# Side-chain swaps in a minibinder against a Bauldia acetyltransferase

The target is ribosomal protein S18-alanine N-acetyltransferase from Bauldia sp.: MMELFPRPRVVVEAIGPDEADALADIHADAFARSWSPAEFESLARDDRVFTLGLRRHSMFWPPRLIGFILIRCAADEAEVLSIAIRSANRGRGHGRRLMDEALRHLYRERIDACFLEVARDNQAAVSLYESLGFETVGERKGYYHREDGPAGAALVMRLKLR

The starting design is an 80-residue minibinder: SRAAIEKEVRRQLDYNGDVFAVQLDDAHSEFVDILKELFESKSDKGKEKALEKLRALGKKVKAIIEYHAARAEEILAMLN

Folding the sequences together gives this model.
Amino acid sequence: MMELFPRPRVVVEAIGPDEADALADIHADAFARSWSPAEFESLARDDRVFTLGLRRHSMFWPPRLIGFILIRCAADEAEVLSIAIRSANRGRGHGRRLMDEALRHLYRERIDACFLEVARDNQAAVSLYESLGFETVGERKGYYHREDGPAGAALVMRLKLR
Amino acid sequence: SRAAIEKEVRRQLDYNGDVFAVQLDDAHSEFVDILKELFESKSDKGKEKALEKLRALGKKVKAIIEYHAARAEEILAMLN
């Protein structure tokens, strides 16, 4: 029965440099200052960097990459360089799923801590990170421009893995 | 400028299409759930309820298609 009625599904997978165009499209959808495909290709060739992507599989449409998380590891620490979900696919738990899978990978690689930056005003993202166990450990002033207010501060958050 | 309008039209068409795809995928998942309910039902009343859900889903899918077709038309009108 189950095999006769397949469902749409979203799969987490490792992403290589051949997806640089898709990553740049997702990044441009999420951020005013977006990175080029060449920048994503360069990051994909860095041995310290790994990328997990979220691919939507549909009966009606070709598979589509709808989100990613890009992480750089150095020594025993990791940094989330970027995380984004295509706007039409937000609010469905995908950001948490990508983060969960990335953290599992970091744990298996014996990473001690994961760091990220997030705008203080991004309450949804801050709440998500706190629910995963991230704690604010610092703040950077004056770099996030907001259309409806002064430049906002970024929080530096850390999750201890060990 | 014309180029700026065309870029915005492309952006909105891509978003409209992606929302449509998500909504059809959700409808497909609902369809699978209804078919399982129909197949696993032990009574005529339960089967009839599942069939009513299936008919309602058909109306919902039609509305989804009509909405996004109309939305695409509105977006393309920005080029006029």

The site on the target consists largely of loops, which contribute Met1, Met2, Phe5, Pro6, Arg7, Pro8, Ser58, Met59, Trp61, Arg86 and Arg92. Arg56 and Arg64 lie on strands, and Ser87, Ala88 and Asn89 are helical. The binder meets this surface with its first helix, where all the swaps below fall.

Every structure and binding effect described here is inferred by computation, not observed in an experiment. Each candidate is made from, and compared with, the best design so far, called the parent.

## 1. Aspartate 18 to isoleucine

The binder's Asp18 forms salt bridges with target Arg56 and Arg64, rests against Ala88 and hydrogen-bonds to Asn89. With isoleucine in its place, predicted affinity decreases sharply. No reliable binding arrangement emerges, probably because a hydrocarbon side chain offers the arginines neither charge nor hydrogen bonds.

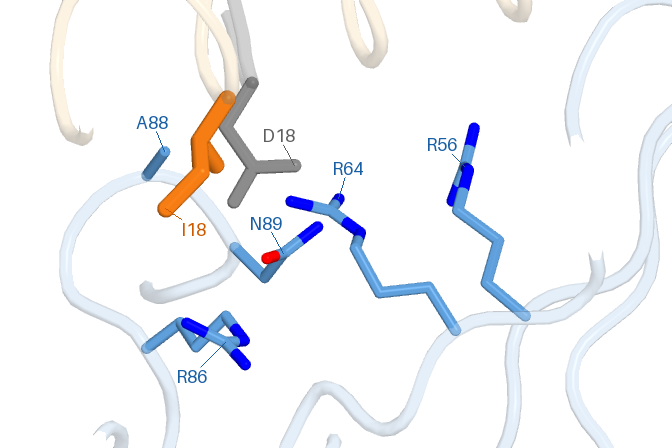
Aspartate 18 to isoleucine near target Arg56, Arg64 and Asn89, with the old side chain gray, the new one orange and target residues blue. Only one of the repeated predictions is pictured each time, with dashes for its possible hydrogen bonds; the text counts only contacts that most of the models share.

## 2. Aspartate 18 to serine

Serine puts a small, neutral hydroxyl where the binder's carboxylate pairs with target Arg56 and Arg64. The swap is computed to be strongly unfavorable. The binder again has no dependable placement, suggesting that polarity alone is insufficient here.

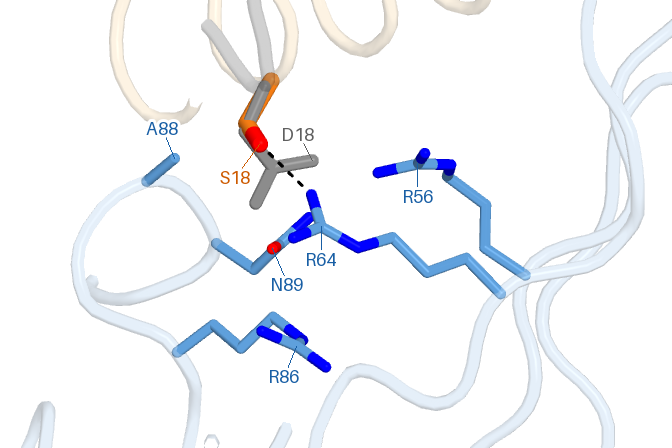
Aspartate 18 to serine beside target Arg56, Arg64 and Asn89.

## 3. Histidine 28 to asparagine

The binder's His28 hydrogen-bonds to the backbone of target Pro6 and lies against Pro8, Met59 and Phe60. With asparagine, computed binding is essentially unchanged, and the parent stays. Asn28 retains the hydrogen bond and the Phe60 contact, while binder Phe31 reaches target Phe5. An amide can apparently stand in for the ring.

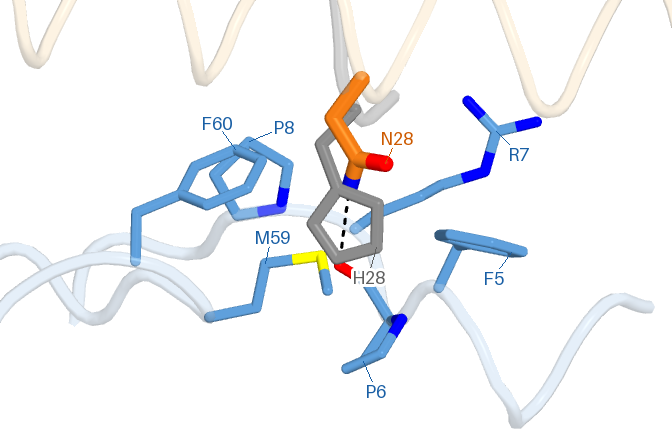
Histidine 28 to asparagine among target Pro6, Pro8, Met59 and Phe60.

## 4. Aspartate 25 to lysine

This swap reverses the charge of binder Asp25, which pairs with target Arg56, hydrogen-bonds to Ser58 and packs against Pro8 and Ser58. The candidate scores below the parent. The binder sits differently, and Lys25 finds no lasting partner. A long, positive side chain is plausibly ill suited to a polar spot beside an arginine.

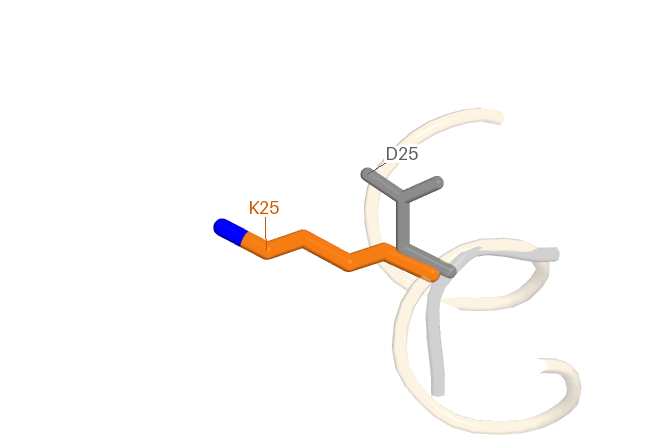
Aspartate 25 to lysine, with the old binder laid onto the new pose and no target residue near enough to draw.

## 5. Aspartate 18 to asparagine

Asparagine preserves the shape of binder Asp18 without the charge that it presents to target Arg56 and Arg64. Computed binding goes down steeply. Asn18 keeps only a hydrogen bond to Arg64. Since hydrophobic, small polar and similarly shaped replacements all fare badly, the negative charge appears to be what matters.

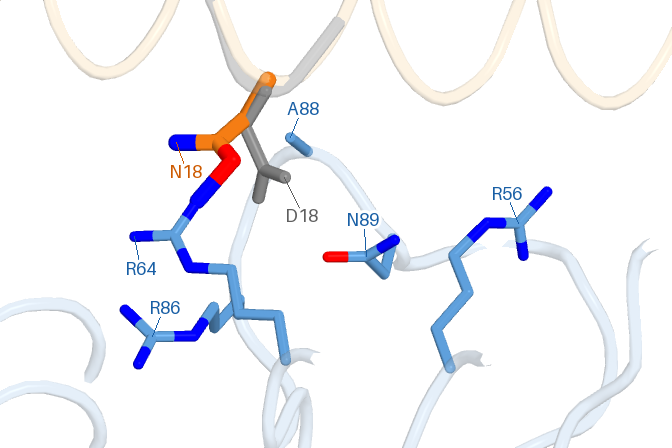
Aspartate 18 to asparagine, shown with target Arg56, Arg64 and Asn89.

## 6. Leucine 24 to methionine

The binder's Leu24 leans on target Phe60. When it becomes methionine, predicted affinity increases, and this candidate is the new parent. Met24 packs against target Trp61 instead, and binder Asp25 gains a hydrogen bond to that tryptophan. The flexible, unbranched side chain may fit the indole ring more readily than leucine can.

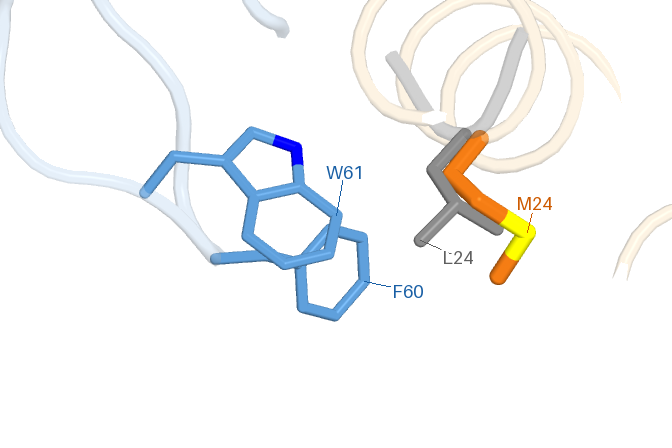
Leucine 24 to methionine next to target Phe60 and Trp61.

## 7. Tyrosine 15 to histidine and valine 22 to serine

In the parent, Tyr15 covers target Ser87 and Ala88, and Val22 lies against target Arg92. The pair of swaps scores far below the parent. His15 keeps its packing and hydrogen-bonds to Ser87, Ser22 hydrogen-bonds to Arg92, and binder Lys36 sits near the like charge of target Arg7. The new bonds may not repay the loss of nonpolar surface, but neither swap can be blamed individually.

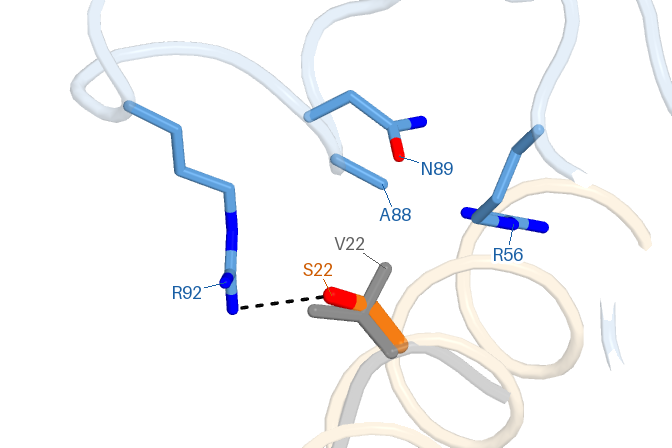
Valine 22 to serine, with target Ala88, Asn89 and Arg92.

## 8. Serine 29 to arginine

The binder's Ser29 makes a backbone hydrogen bond with target Arg7. Arginine here leaves predicted affinity about level, so the swap is not kept. Arg29 packs against target Pro8 and hydrogen-bonds to its backbone, but also approaches the positive Arg92. Elsewhere, binder Asp25 trades its bond to Trp61 for packing against Ser58, and binder His28 leaves Phe60. Gains and losses may cancel.

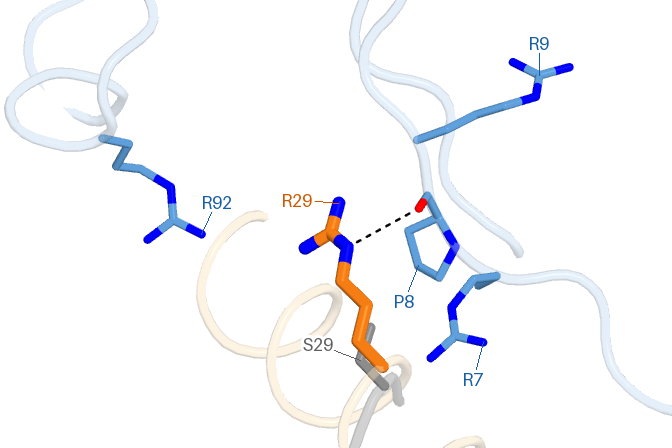
Serine 29 to arginine near target Arg7, Pro8 and Arg92.

## 9. Tyrosine 15 to phenylalanine and aspartate 25 to alanine

These swaps remove the hydroxyl of binder Tyr15, which rests on target Ser87 and Ala88, and the carboxylate of binder Asp25, which now touches Pro8 and hydrogen-bonds to Ser58 and Trp61. Predicted affinity decreases greatly. The complex no longer has a trustworthy arrangement. Losing Asp25 is a plausible cause, given the lysine result, although the tyrosine swap may also contribute.

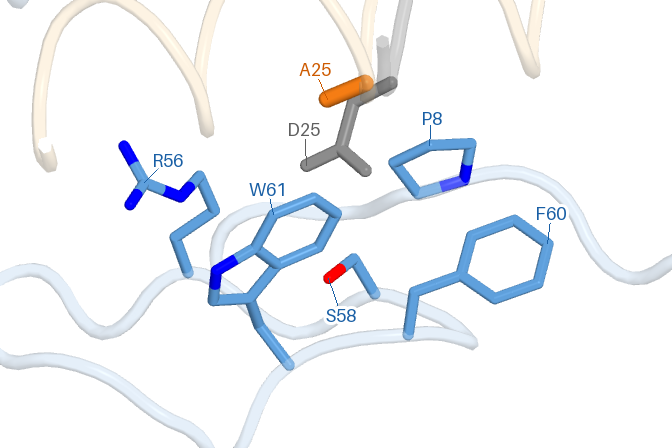
Aspartate 25 to alanine, with target Pro8, Arg56, Ser58 and Trp61.

## 10. Valine 19 to tyrosine and valine 22 to tyrosine

The binder's Val19 and Val22 contact target Ala88 and Arg92, respectively. Replacing both with tyrosine is computed to be unfavorable. Tyr22 packs against Arg92 and hydrogen-bonds to it, whereas Tyr19 only grazes Ala88 and Arg92. The rings may be too bulky for this stretch, though their separate effects are unknown.

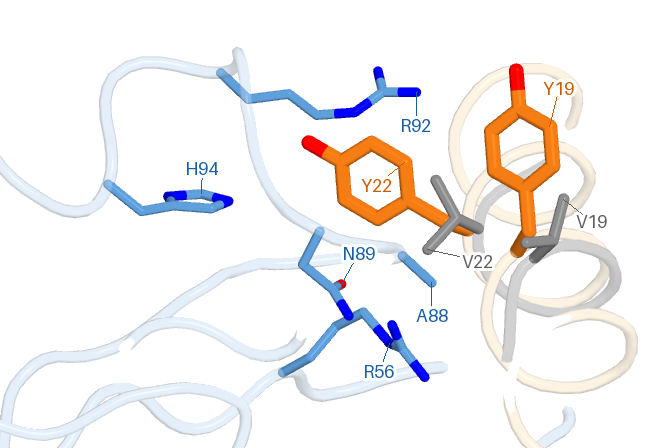
Valines 19 and 22 to tyrosine beside target Ala88, Asn89 and Arg92.

## 11. Phenylalanine 20 to valine

The binder's Phe20 packs against target Trp61. With valine, the candidate scores alongside the parent, which is retained. Val20 still reaches Trp61, so an aromatic ring seems unnecessary. Binder Asp25 and Phe39 pick up packing against target Ser58 and Met1, while binder Val19, Asp25 and His28 lose their respective contacts with Ala88, Trp61 and Phe60.

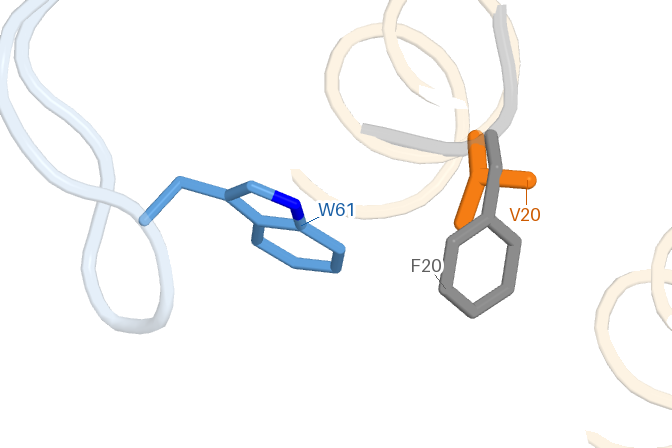
Phenylalanine 20 to valine against target Trp61.

## 12. Valine 19 to alanine and phenylalanine 20 to leucine

Both swaps shrink binder side chains, Val19 against target Ala88 and Phe20 against target Trp61. Computed binding goes up, and both are carried into a new parent alongside Met24. Ala19 just brushes Ala88, and Leu20 maintains the Trp61 contact. Binder Asp25 exchanges its Trp61 bond for packing against Ser58, and binder His28 leaves Phe60. Those shifts also accompany the neutral valine swap at position 20, so they do not explain the gain. Smaller side chains may let the helix settle better, but the credit belongs to the pair.

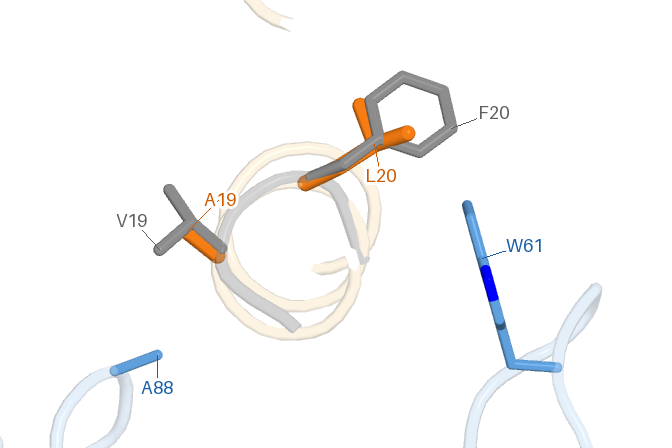
Valine 19 to alanine and phenylalanine 20 to leucine, with target Ala88 and Trp61.

## 13. Arginine 11 to lysine and histidine 28 to glutamine

The binder's Arg11 has no persistent target partner, while its His28 bonds to the backbone of target Pro6 and touches Pro8 and Met59. Together the swaps are computed to be roughly neutral, and neither is adopted. Lys11 likewise stays clear of the target, and Gln28 reproduces the histidine's contacts, which probably explains the similar result.

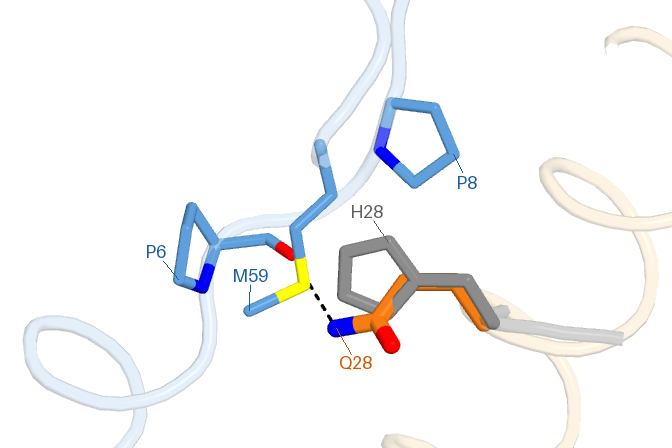
Histidine 28 to glutamine near target Pro6, Pro8 and Met59.

## 14. Histidine 28 to glutamine and lysine 36 to glutamate

Glutamine again replaces binder His28 beside target Pro6, Pro8 and Met59, now with a charge reversal at binder Lys36, which skims target Met2. Predicted affinity hardly moves, and the parent stands. Gln28 preserves the existing contacts, while Glu36 touches target Met1 and forms a salt bridge with Arg7. These additions bring no evident benefit.

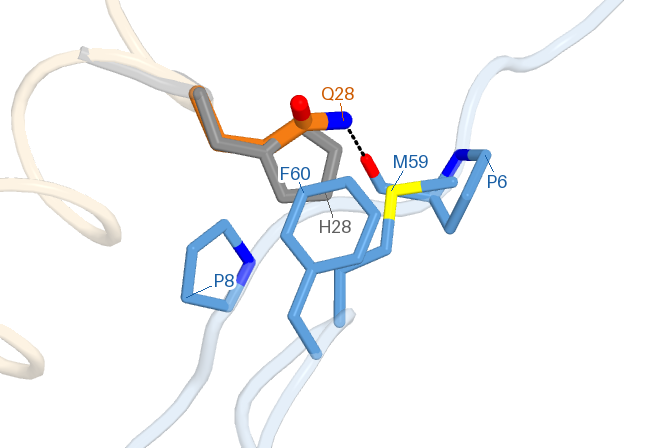
Histidine 28 to glutamine, shown with target Pro6, Pro8, Met59 and Phe60.

## 15. Leucine 35 to methionine

The binder's Leu35 sits against target Phe5. Computed binding holds steady with methionine, so leucine remains. Met35 makes the same contact, and binder Glu40 reaches target Met1. Either hydrophobic side chain seems adequate for the phenyl ring.

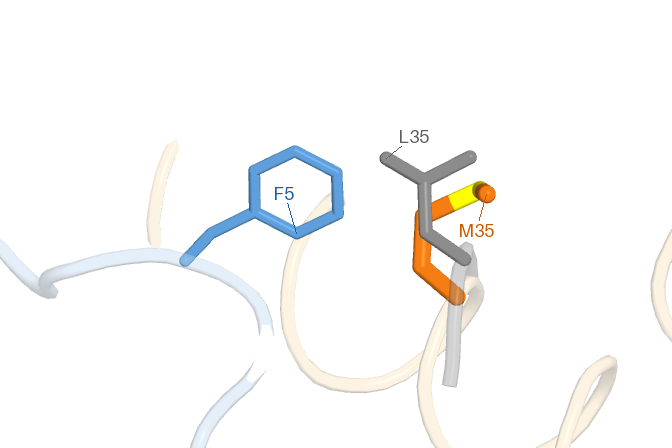
Leucine 35 to methionine beside target Phe5.

## 16. Lysine 36 to glutamate

Here binder Lys36, in faint contact with target Met2, is swapped alone. The candidate scores about the same as the parent and is set aside. Glu36 again pairs with target Arg7. That arginine already has a partner in binder Asp33, which may limit the value of another acid.

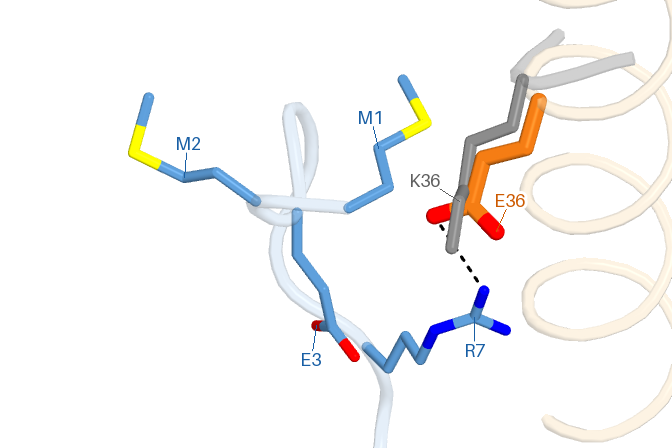
Lysine 36 to glutamate near target Met1, Met2 and Arg7.

## The resulting design

The best design overall is candidate 12: SRAAIEKEVRRQLDYNGDALAVQMDDAHSEFVDILKELFESKSDKGKEKALEKLRALGKKVKAIIEYHAARAEEILAMLN

It differs from the start by valine 19 to alanine, phenylalanine 20 to leucine and leucine 24 to methionine. Its predicted affinity is far higher, and its interface is modelled with confidence.

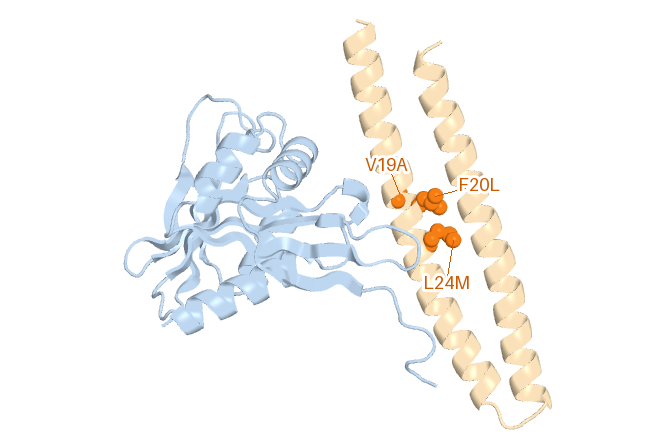
The final complex, with the target pale blue, the binder pale orange and side chains that differ from the start as orange spheres.

## What the target asks of a binder

The predictions favor acidic side chains facing the target's arginines. The clearest case is binder Asp18, between target Arg56 and Arg64, followed by binder Asp25, which hydrogen-bonds to target Ser58. Binder Asp14, Asp26 and Asp33 pair with target Arg64, Arg92 and Arg7, respectively, although their importance is untested.

Around target Trp61, the predictions favor aliphatic packing: methionine at binder position 24, and leucine at 20 together with alanine at 19. Binder position 28 accepts histidine, asparagine or glutamine, each of which hydrogen-bonds to the target's Pro6 backbone. Position 35 takes leucine or methionine against target Phe5. Binder Tyr15 and Val22 are prudently retained, since every candidate altering them scores lower, though always with a second swap present.

The changes to avoid are neutralizing binder position 18, reversing the charge at 25 and placing tyrosines at both 19 and 22. Additional polar contacts from positions 29 and 36 bring no predicted gain.